# Side-chain choices for a minibinder against a bacterial ASCH domain-containing protein

This site on a bacterial ASCH domain-containing protein posed a mixed chemical problem. Exposed phenylalanines and leucines lay near glutamate-rich helices, so a binder had to cover greasy surface without burying unpaired charges.

Target sequence: MTGPHALKPFLLAFPGPLRDRLVAAVLSGEKVATTGLLAEYEIEDEELPEPGERWGLIDSDGREVAVVEVTEVRVLPLGEADLRLALDEGEGYLSVAQWREAHERFWHSEEMREALGDPDFLVDDETPVVVERFHVVRD

Starting 75-residue minibinder: MKYLNKDVDKASGSQEKFVAIYRNYKELVLKAGSKEEKEEIYKEFEEIAKEFMQFPGPGTRRLAYLSLEKLRKLV

Folding the sequences together gives this model.
């Protein structure tokens, strides 16, 4: 069992209005999921997070305002993303189509393709994504 | 943030917002009238990128790192 000083920081975006909105969404239970490409872990040779891991949610003032615990980590084909996931991202998506379009715009950006090392990178329904689910720990 | 454009908040999703921010700061550096102004713009973006490097997902971290390197070369 780790104390607050040992928790990895859960840093959303960067300090300011965007972080404030995302932190509020996590605290309210609106944001309980995030999705990334499996390829992101592969290029960095990084292990997936595991259920039970705890992170400290950091606000725009650098203060830990909650403990977040990973409840589920799943690798699934992109085509299996559903409405529950889109809603649970807590970023205002109201449909799978909105969610998919926003993520594809990001993943297919020149900047992200460069980060992935593939200037022609394209996702399809079979592309593996990592869905992390989490919640604020309540005592 | 002196240079952060509020129109970035209109982009969809937090990850897309980072890309929009990088592109905006790149244009600001290219248009800046002095090295001192370029350094100021760079330092502000550096603060954003360093925080974003901690965002969940290692590819997002790499994106932030590369964006910072690319912007530094323009200064």
């Amino acid at each position: 069992m780790t104390g607050p000083h040992a928790l990895k920081p859960f840093l959303l975006a960067f300090p300011g209005p965007l972080r404030d909105r995302l932190v509020a969404a996590v605290l309210s239970g609106e944001k309980v999921a995030t999705t990334g490409l499996l390829a992101e872990y592969e290029i960095e040779d990084e292990e997936l997070p595991e259920p039970g891991e705890r992170w400290g949610l950091i606000d725009s003032d650098g203060r830990e305002v909650a403990v977040v615990e990973v409840t589920e980590v799943r690798v699934l084909p992109l085509g299996e993303a559903d409405l529950r996931l889109a809603l649970d991202e807590g970023e205002g998506y109201l449909s799978v189509a909105q969610w998919r379009e926003a993520h594809e715009r990001f993943w297919h950006s020149e900047e992200m393709r460069e980060a992935l090392g593939d200037p022609d990178f394209l996702v399809d329904d079979e592309t593996p994504v990592v869905v992390e689910r989490f919640h604020v720990v309540r005592d | 943030m002196k240079y952060l454009n509020k129109d970035v908040d209109k982009a969809s999703g937090s990850q897309e917002k980072f890309v929009a921010i990088y592109r905006n700061y790149k244009e600001l550096v290219l248009k800046a009238g002095s090295k001192e102004e370029k350094e100021e713009i760079y330092k502000e973006f550096e603060e954003i990128a360093k925080e974003f490097m901690q965002f969940p997902g290692p590819g997002t971290r790499r994106l932030a790192y590369l964006s910072l390197e690319k912007l530094r070369k323009l200064v």

All structures and binding changes here were computed, with none measured in the lab. Each design was made from, and compared with, the best one so far, called the parent.

## Lys6Asp/Ser12Asn

Given Lys6Asp/Ser12Asn, the binder was predicted to bind far worse. Both positions were in binder loops: Lys6 had no steady contact, and Ser12 only grazed target Tyr93, Ala102 and Arg105. The variant could not be placed reliably, a result those sparse contacts did not explain.

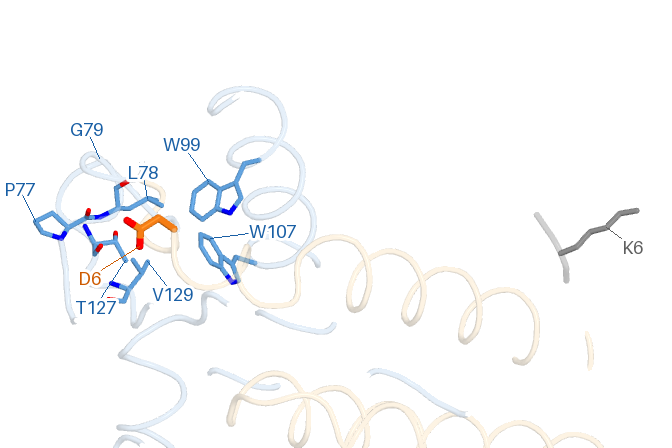
Lys6Asp on the parent's pose, with target Trp99 and Trp107 (old side chain gray, new orange, target blue). Dashes in these pictures mark polar contacts in a single prediction; the description keeps to bonds found in a majority of the models.

## Phe55Trp/Gly59Tyr

With Phe55Trp/Gly59Tyr, predicted binding went down sharply. The binder's loop residue Phe55 had rested against target Leu12 and Ala13, while Gly59 in helix 4 hydrogen-bonded through its backbone to target Glu40. No dependable complex emerged. So close a backbone approach may leave no room for a ring, though either enlargement could have been responsible.

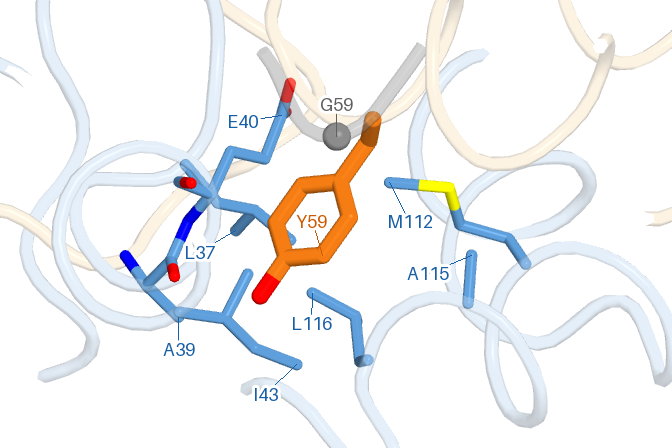
Gly59Tyr on the parent's pose, with target Glu40 and Ile43.

## Met1Phe/Gly57Glu

Carrying Met1Phe/Gly57Glu, the design was a stronger predicted binder and became the parent. Met1 had lacked a steady partner, whereas Phe1 packed against target Phe14, as binder Leu4 and Phe52 now also did. Loop residue Gly57 had skimmed target Glu40 and Tyr41; Glu57 hydrogen-bonded to target Thr34. Better burial of the target's ring, the new bond, or both may have helped.

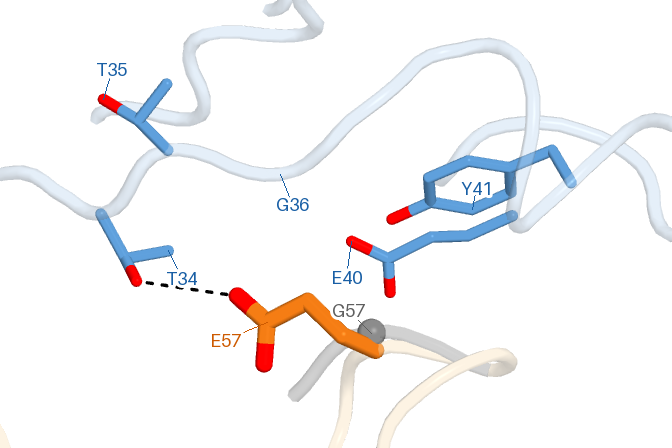
Gly57Glu, with target Thr34, Glu40 and Tyr41.

## Arg62Tyr/Leu66Tyr

Predicted affinity following Arg62Tyr/Leu66Tyr fell far below the parent's. In binder helix 4, Arg62 had formed a salt bridge with target Glu44 and a hydrogen bond to the backbone of target Ala115, a residue Leu66 also touched. The variant's placement was uncertain, perhaps because of the lost charge or crowding by the rings.

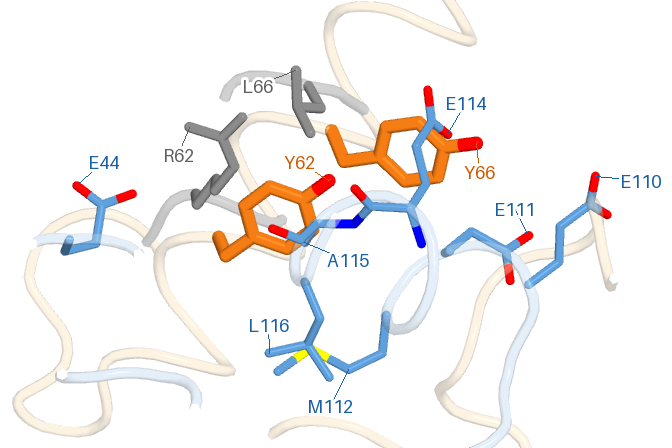
Arg62Tyr/Leu66Tyr on the parent's pose, with target Glu44 and Ala115.

## Glu16Lys/Glu51Tyr

Once given Glu16Lys/Glu51Tyr, the binder was expected to bind much more weakly. Glu16 in helix 2 had paired with target Arg105, and Glu51 in helix 3 with target Arg19. No convincing pose remained. Neither replacement could supply those salt bridges, and lysine may have added repulsion.

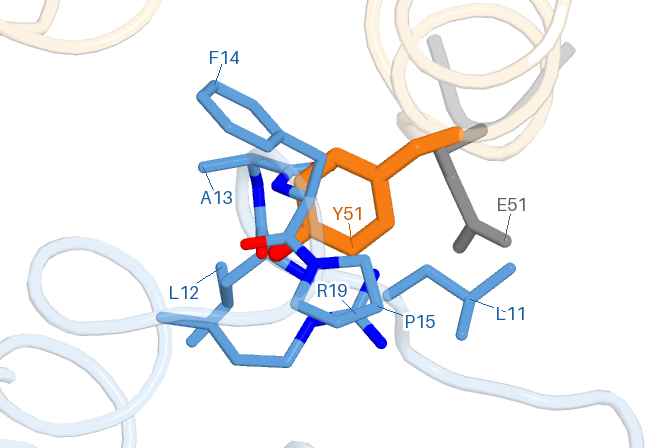
Glu51Tyr on the parent's pose, with target Phe14 and Arg19.

## Glu57Tyr/Arg62Ala

Modelled binding went down with Glu57Tyr/Arg62Ala. Tyr57 kept the hydrogen bond to target Thr34 and added packing there. Ala62, however, hardly reached target Glu44 and Ala115, and binder Leu63 lost touch with target Met112. Removing arginine's salt bridge and hydrogen bond seemed the likelier cost, though it was not tested alone.

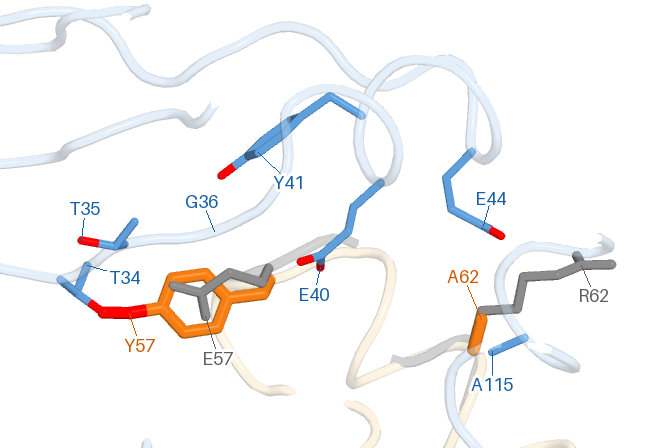
Glu57Tyr/Arg62Ala, with target Thr34, Glu44 and Ala115.

## Glu16Trp/Ile48Ala

Carrying Glu16Trp/Ile48Ala, the design was modelled as a far weaker binder. Glu16 had offered a countercharge to target Arg105, and Ile48 in helix 3 had helped cover target Phe14. Tryptophan lacks the charge and alanine the reach, either of which might explain why no clear binding mode appeared.

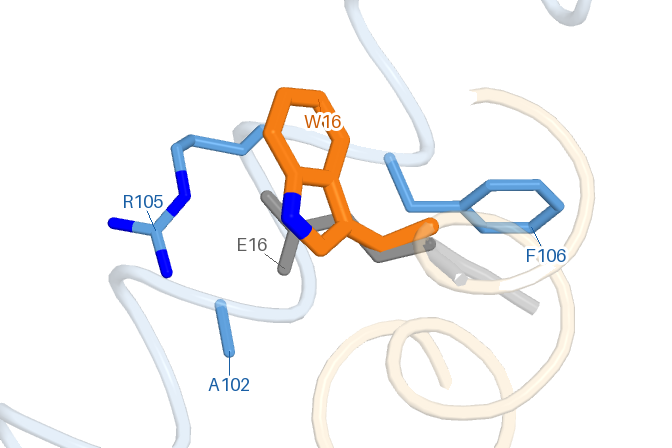
Glu16Trp on the parent's pose, with target Arg105 and Phe106.

## Arg23Pro/Pro58Phe

Computed affinity after Arg23Pro/Pro58Phe decreased steeply against the parent. Arg23 had bridged to target Glu111, while Pro58, at the start of helix 4, nestled among target Glu40, Tyr41, Glu44 and Glu46. The complex could not be modelled confidently. Proline may have disrupted helix 2, and phenylalanine may have overfilled the acidic niche.

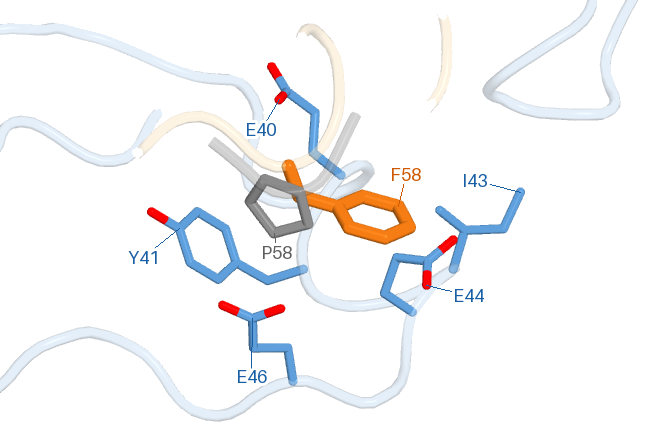
Pro58Phe on the parent's pose, with target Tyr41 and Glu44.

## Tyr65Arg/Leu66Val

Given Tyr65Arg/Leu66Val, the binder was predicted to bind better, and both helix 4 substitutions were carried forward. Tyr65 had made no lasting contact, but Arg65 formed a salt bridge with target Glu44. Val66 only brushed target Glu114 and Ala115, where leucine had packed against the latter. Contacts elsewhere shifted both ways, leaving the added charge pair a plausible but unproven cause.

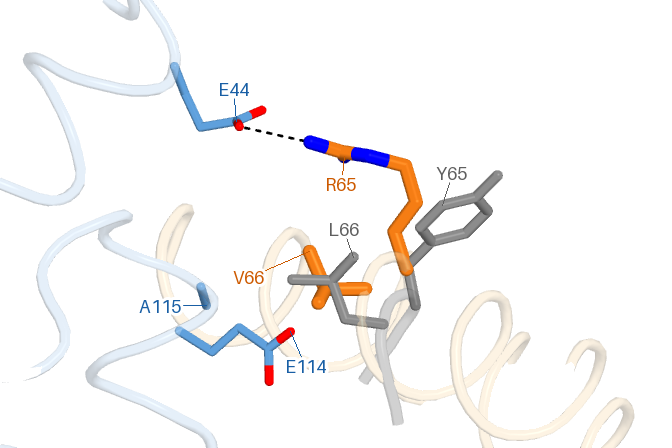
Tyr65Arg/Leu66Val, with target Glu44, Glu114 and Ala115.

## Phe1Val/Leu63Val

With Phe1Val/Leu63Val, computed binding dropped. Val1 lost the contact with target Phe14. In helix 4, Val63 still met target Phe106 and Glu111, exchanging target Ala115 for Met112. The result was consistent with a useful ring at the binder's N-terminus, although valine's poorer helix propensity could also have mattered at position 63.

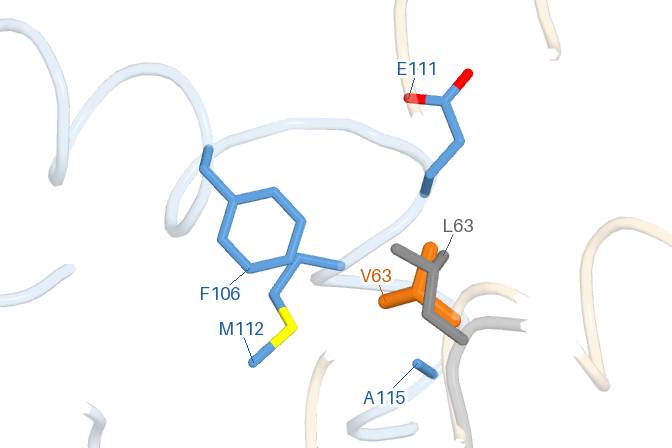
Leu63Val, with target Phe106, Met112 and Ala115.

## Glu16Gln/Gly59Glu

Bearing Glu16Gln/Gly59Glu, the design was a much weaker predicted binder than its parent. It had no trustworthy pose. Glutamine removed the charge that had paired with target Arg105, while Glu59 put an acid where the binder backbone had bonded to target Glu40, plausibly causing both crowding and repulsion.

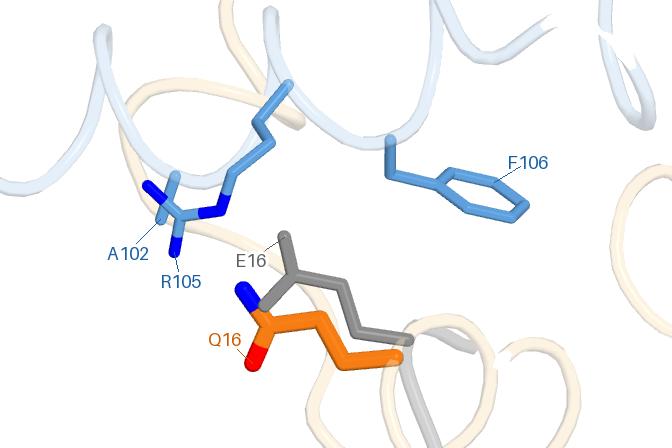
Glu16Gln on the parent's pose, with target Arg105 and Phe106.

## Ser12Phe/Tyr22His

Relative to the parent, predicted affinity following Ser12Phe/Tyr22His decreased. Phe12 remained as peripheral as serine, just grazing target Leu18 and Glu91. In helix 2, Tyr22 had leaned on target Glu111, which the smaller histidine scarcely reached. The design apparently gave up packing and got little back.

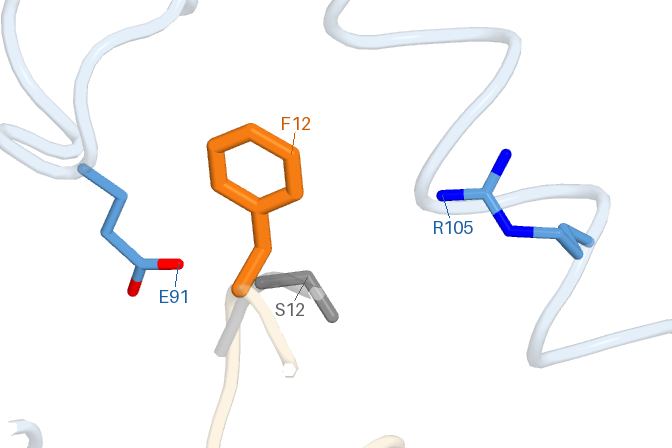
Ser12Phe, with target Glu91 and Arg105.

## Gln15Lys/Lys17Asn

Given Gln15Lys/Lys17Asn, the binder was expected to bind more tightly, and it became the parent. In helix 2, Lys15 kept glutamine's contact with target Phe106, added target His103, and hydrogen-bonded to target Thr34 and the Thr35 backbone. Asn17 retained target Leu18, added target Ala13, and bonded to the target's Phe14 backbone. Both seemed to satisfy exposed main-chain groups, so neither earned sole credit.

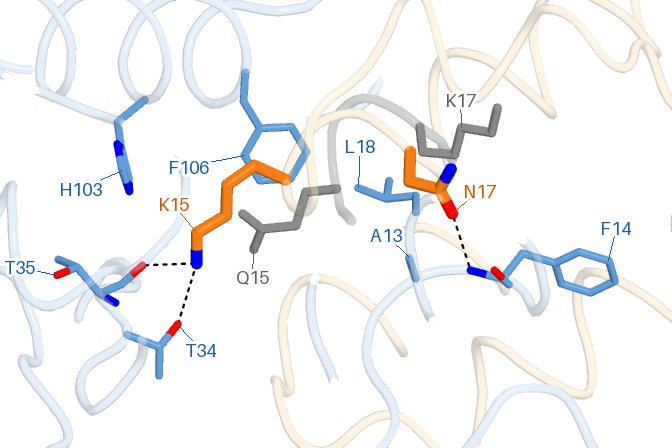
Gln15Lys/Lys17Asn, with target Phe14, Thr34, Thr35 and Phe106.

## Arg23Ser/Phe55Tyr

Predicted binding went down with Arg23Ser/Phe55Tyr. Ser23 lost both the packing and the salt bridge with target Glu111. Tyr55 stayed against target Leu11, Leu12 and Ala13 and gained a hydrogen bond to the Ala13 backbone, which apparently could not make up for the missing arginine.

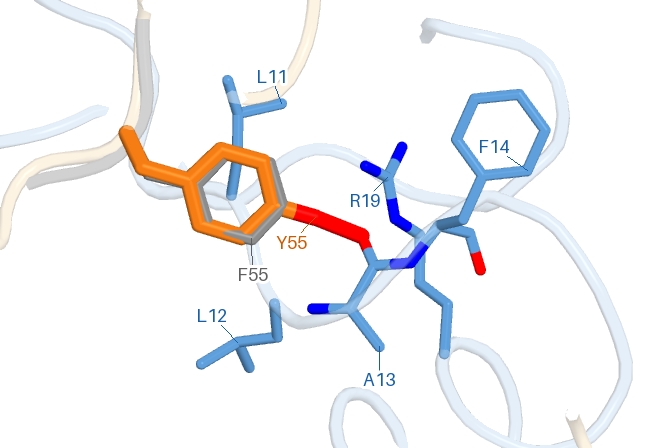
Phe55Tyr, with target Leu11, Leu12 and Ala13.

## Leu63Glu/Lys70Asn

Carrying Leu63Glu/Lys70Asn, the design was computed to be a far weaker binder. Leu63 had sat among target Phe106, Glu111, Met112 and Ala115, and Lys70, farther along helix 4, had paired with target Glu114. No reliable arrangement was found. Burying an acid in that largely nonpolar patch was probably costly, as losing the salt bridge may have been.

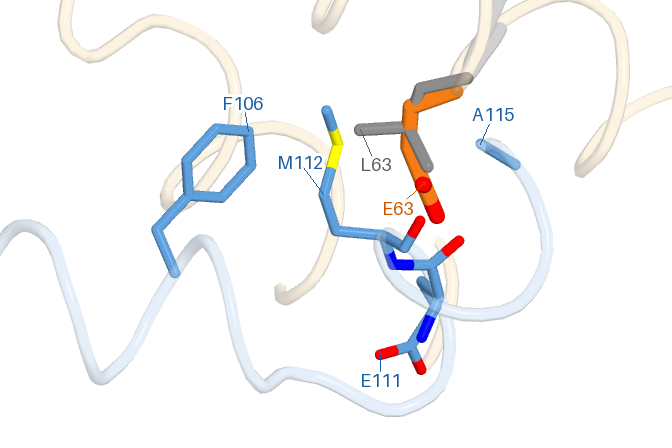
Leu63Glu on the parent's pose, with target Phe106 and Met112.

## Lys15Glu/Leu63Glu

Modelled affinity following Lys15Glu/Leu63Glu decreased greatly from the parent's. The pose was again uncertain. Besides putting a charge at position 63, this design removed the donor that had bonded to target Thr34 and Thr35. Two large losses sharing Leu63Glu cast suspicion on it without isolating it.

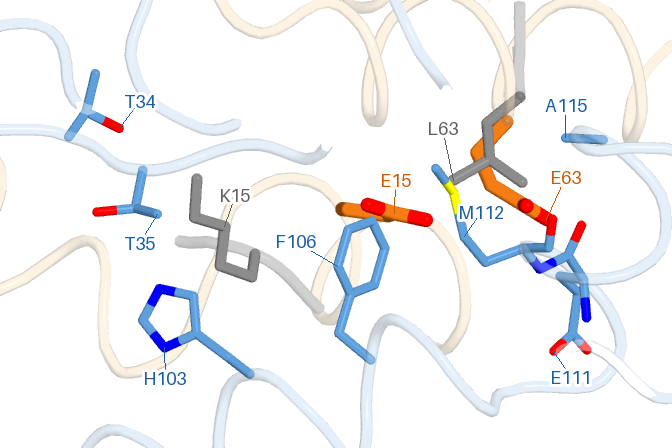
Lys15Glu/Leu63Glu on the parent's pose, with target Thr34, Phe106 and Glu111.

## Glu16Gln/Glu51Gln

Given Glu16Gln/Glu51Gln, the binder was predicted to bind about as well as the parent, which was retained. The salt bridges to target Arg105 and Arg19 disappeared, as did binder Lys15's bond to target Thr34, but Gln16 and Gln51 still lay against target Phe106 and Phe14, respectively. Those charges therefore looked dispensable, pointing toward Gly59Glu as the trouble in Glu16Gln/Gly59Glu. Lost charge alone also became a poor explanation for the other setbacks involving position 16.

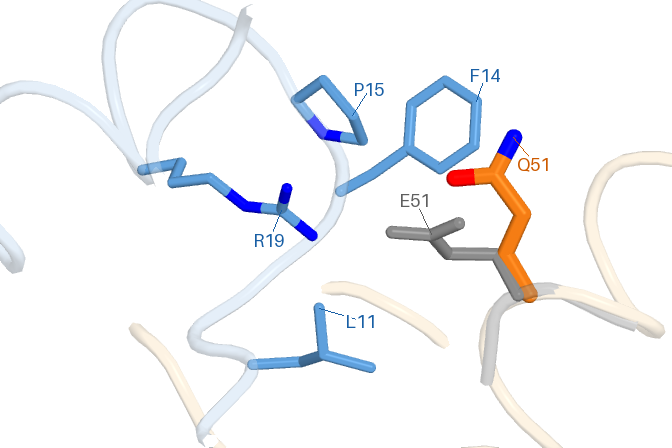
Glu51Gln, with target Phe14 and Arg19.

## Asp9Ala/Gly59Asn

With Asp9Ala/Gly59Asn, modelled binding fell a long way. Asp9 in helix 1 had touched target Pro17 and Leu18 and hydrogen-bonded to the latter's backbone, which alanine's side chain cannot do. As with the other Gly59 replacements, no credible pose emerged, suggesting tight space beside target Glu40.

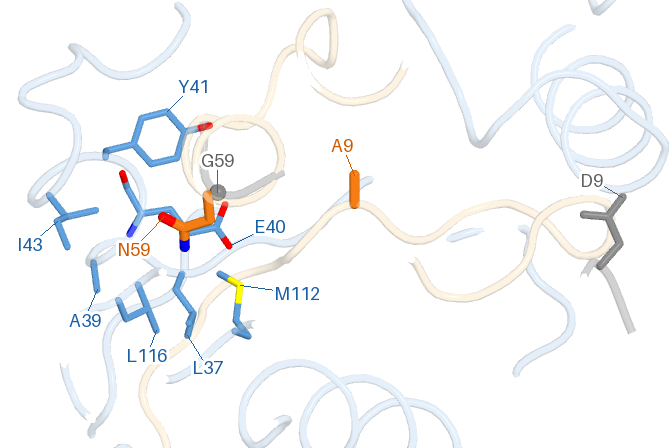
Asp9Ala/Gly59Asn on the parent's pose, with target Glu40 and Ile43.

## Asn17Gln/Pro56Arg

Carrying Asn17Gln/Pro56Arg, the design was much the same predicted binder as the parent and did not replace it. Gln17 preserved the bond to the target's Phe14 backbone. In the binder loop, Arg56 kept target Phe10 and Trp55, lost target Leu11 and gained a salt bridge with target Glu132. Lost contacts, including some at binder Asp9 and Ser14, may have offset that gain.

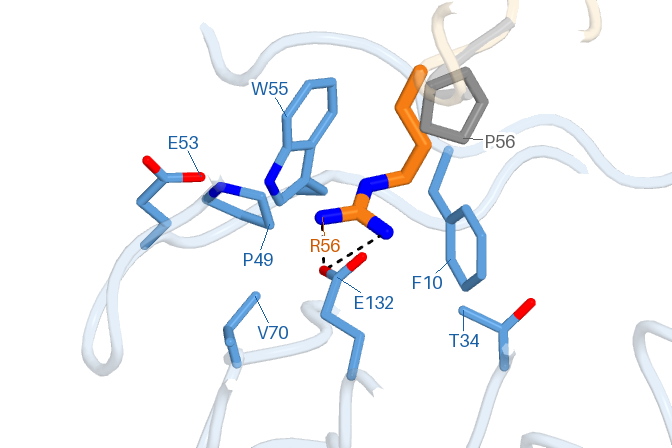
Pro56Arg, with target Phe10, Trp55 and Glu132.

## The overall best and what the target wanted

The best design carried Met1Phe/Gln15Lys/Lys17Asn/Gly57Glu/Tyr65Arg/Leu66Val. It was predicted to bind far better than the start, with a confidently modelled interface.

Final sequence: FKYLNKDVDKASGSKENFVAIYRNYKELVLKAGSKEEKEEIYKEFEEIAKEFMQFPEPGTRRLARVSLEKLRKLV

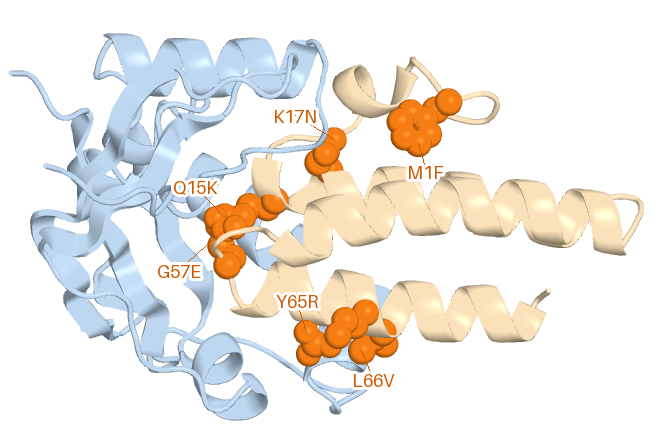
The final complex, with the target pale blue, the binder pale orange and side chains differing from the start as orange spheres.

Because substitutions came in pairs, preferences at single positions remained inferences. The predictions favored nonpolar cover for target Phe14, from binder Phe1, Leu4, Ile21, Ile48 and Phe52, and a leucine at binder position 63 against target Phe106 and Met112. They also favored side chains that hydrogen-bonded to the target backbone: lysine at 15 and an amide at 17.

Along the acidic surface, they favored positive partners: binder Arg23 for target Glu111, Arg62 and Arg65 for target Glu44, and perhaps Lys70 for target Glu114. Binder positions 16 and 51 accepted either glutamate or glutamine. The changes to avoid, on these predictions, were replacing binder Gly59, enlarging Pro58, putting an acid at 63, and stripping the arginines from 23 or 62.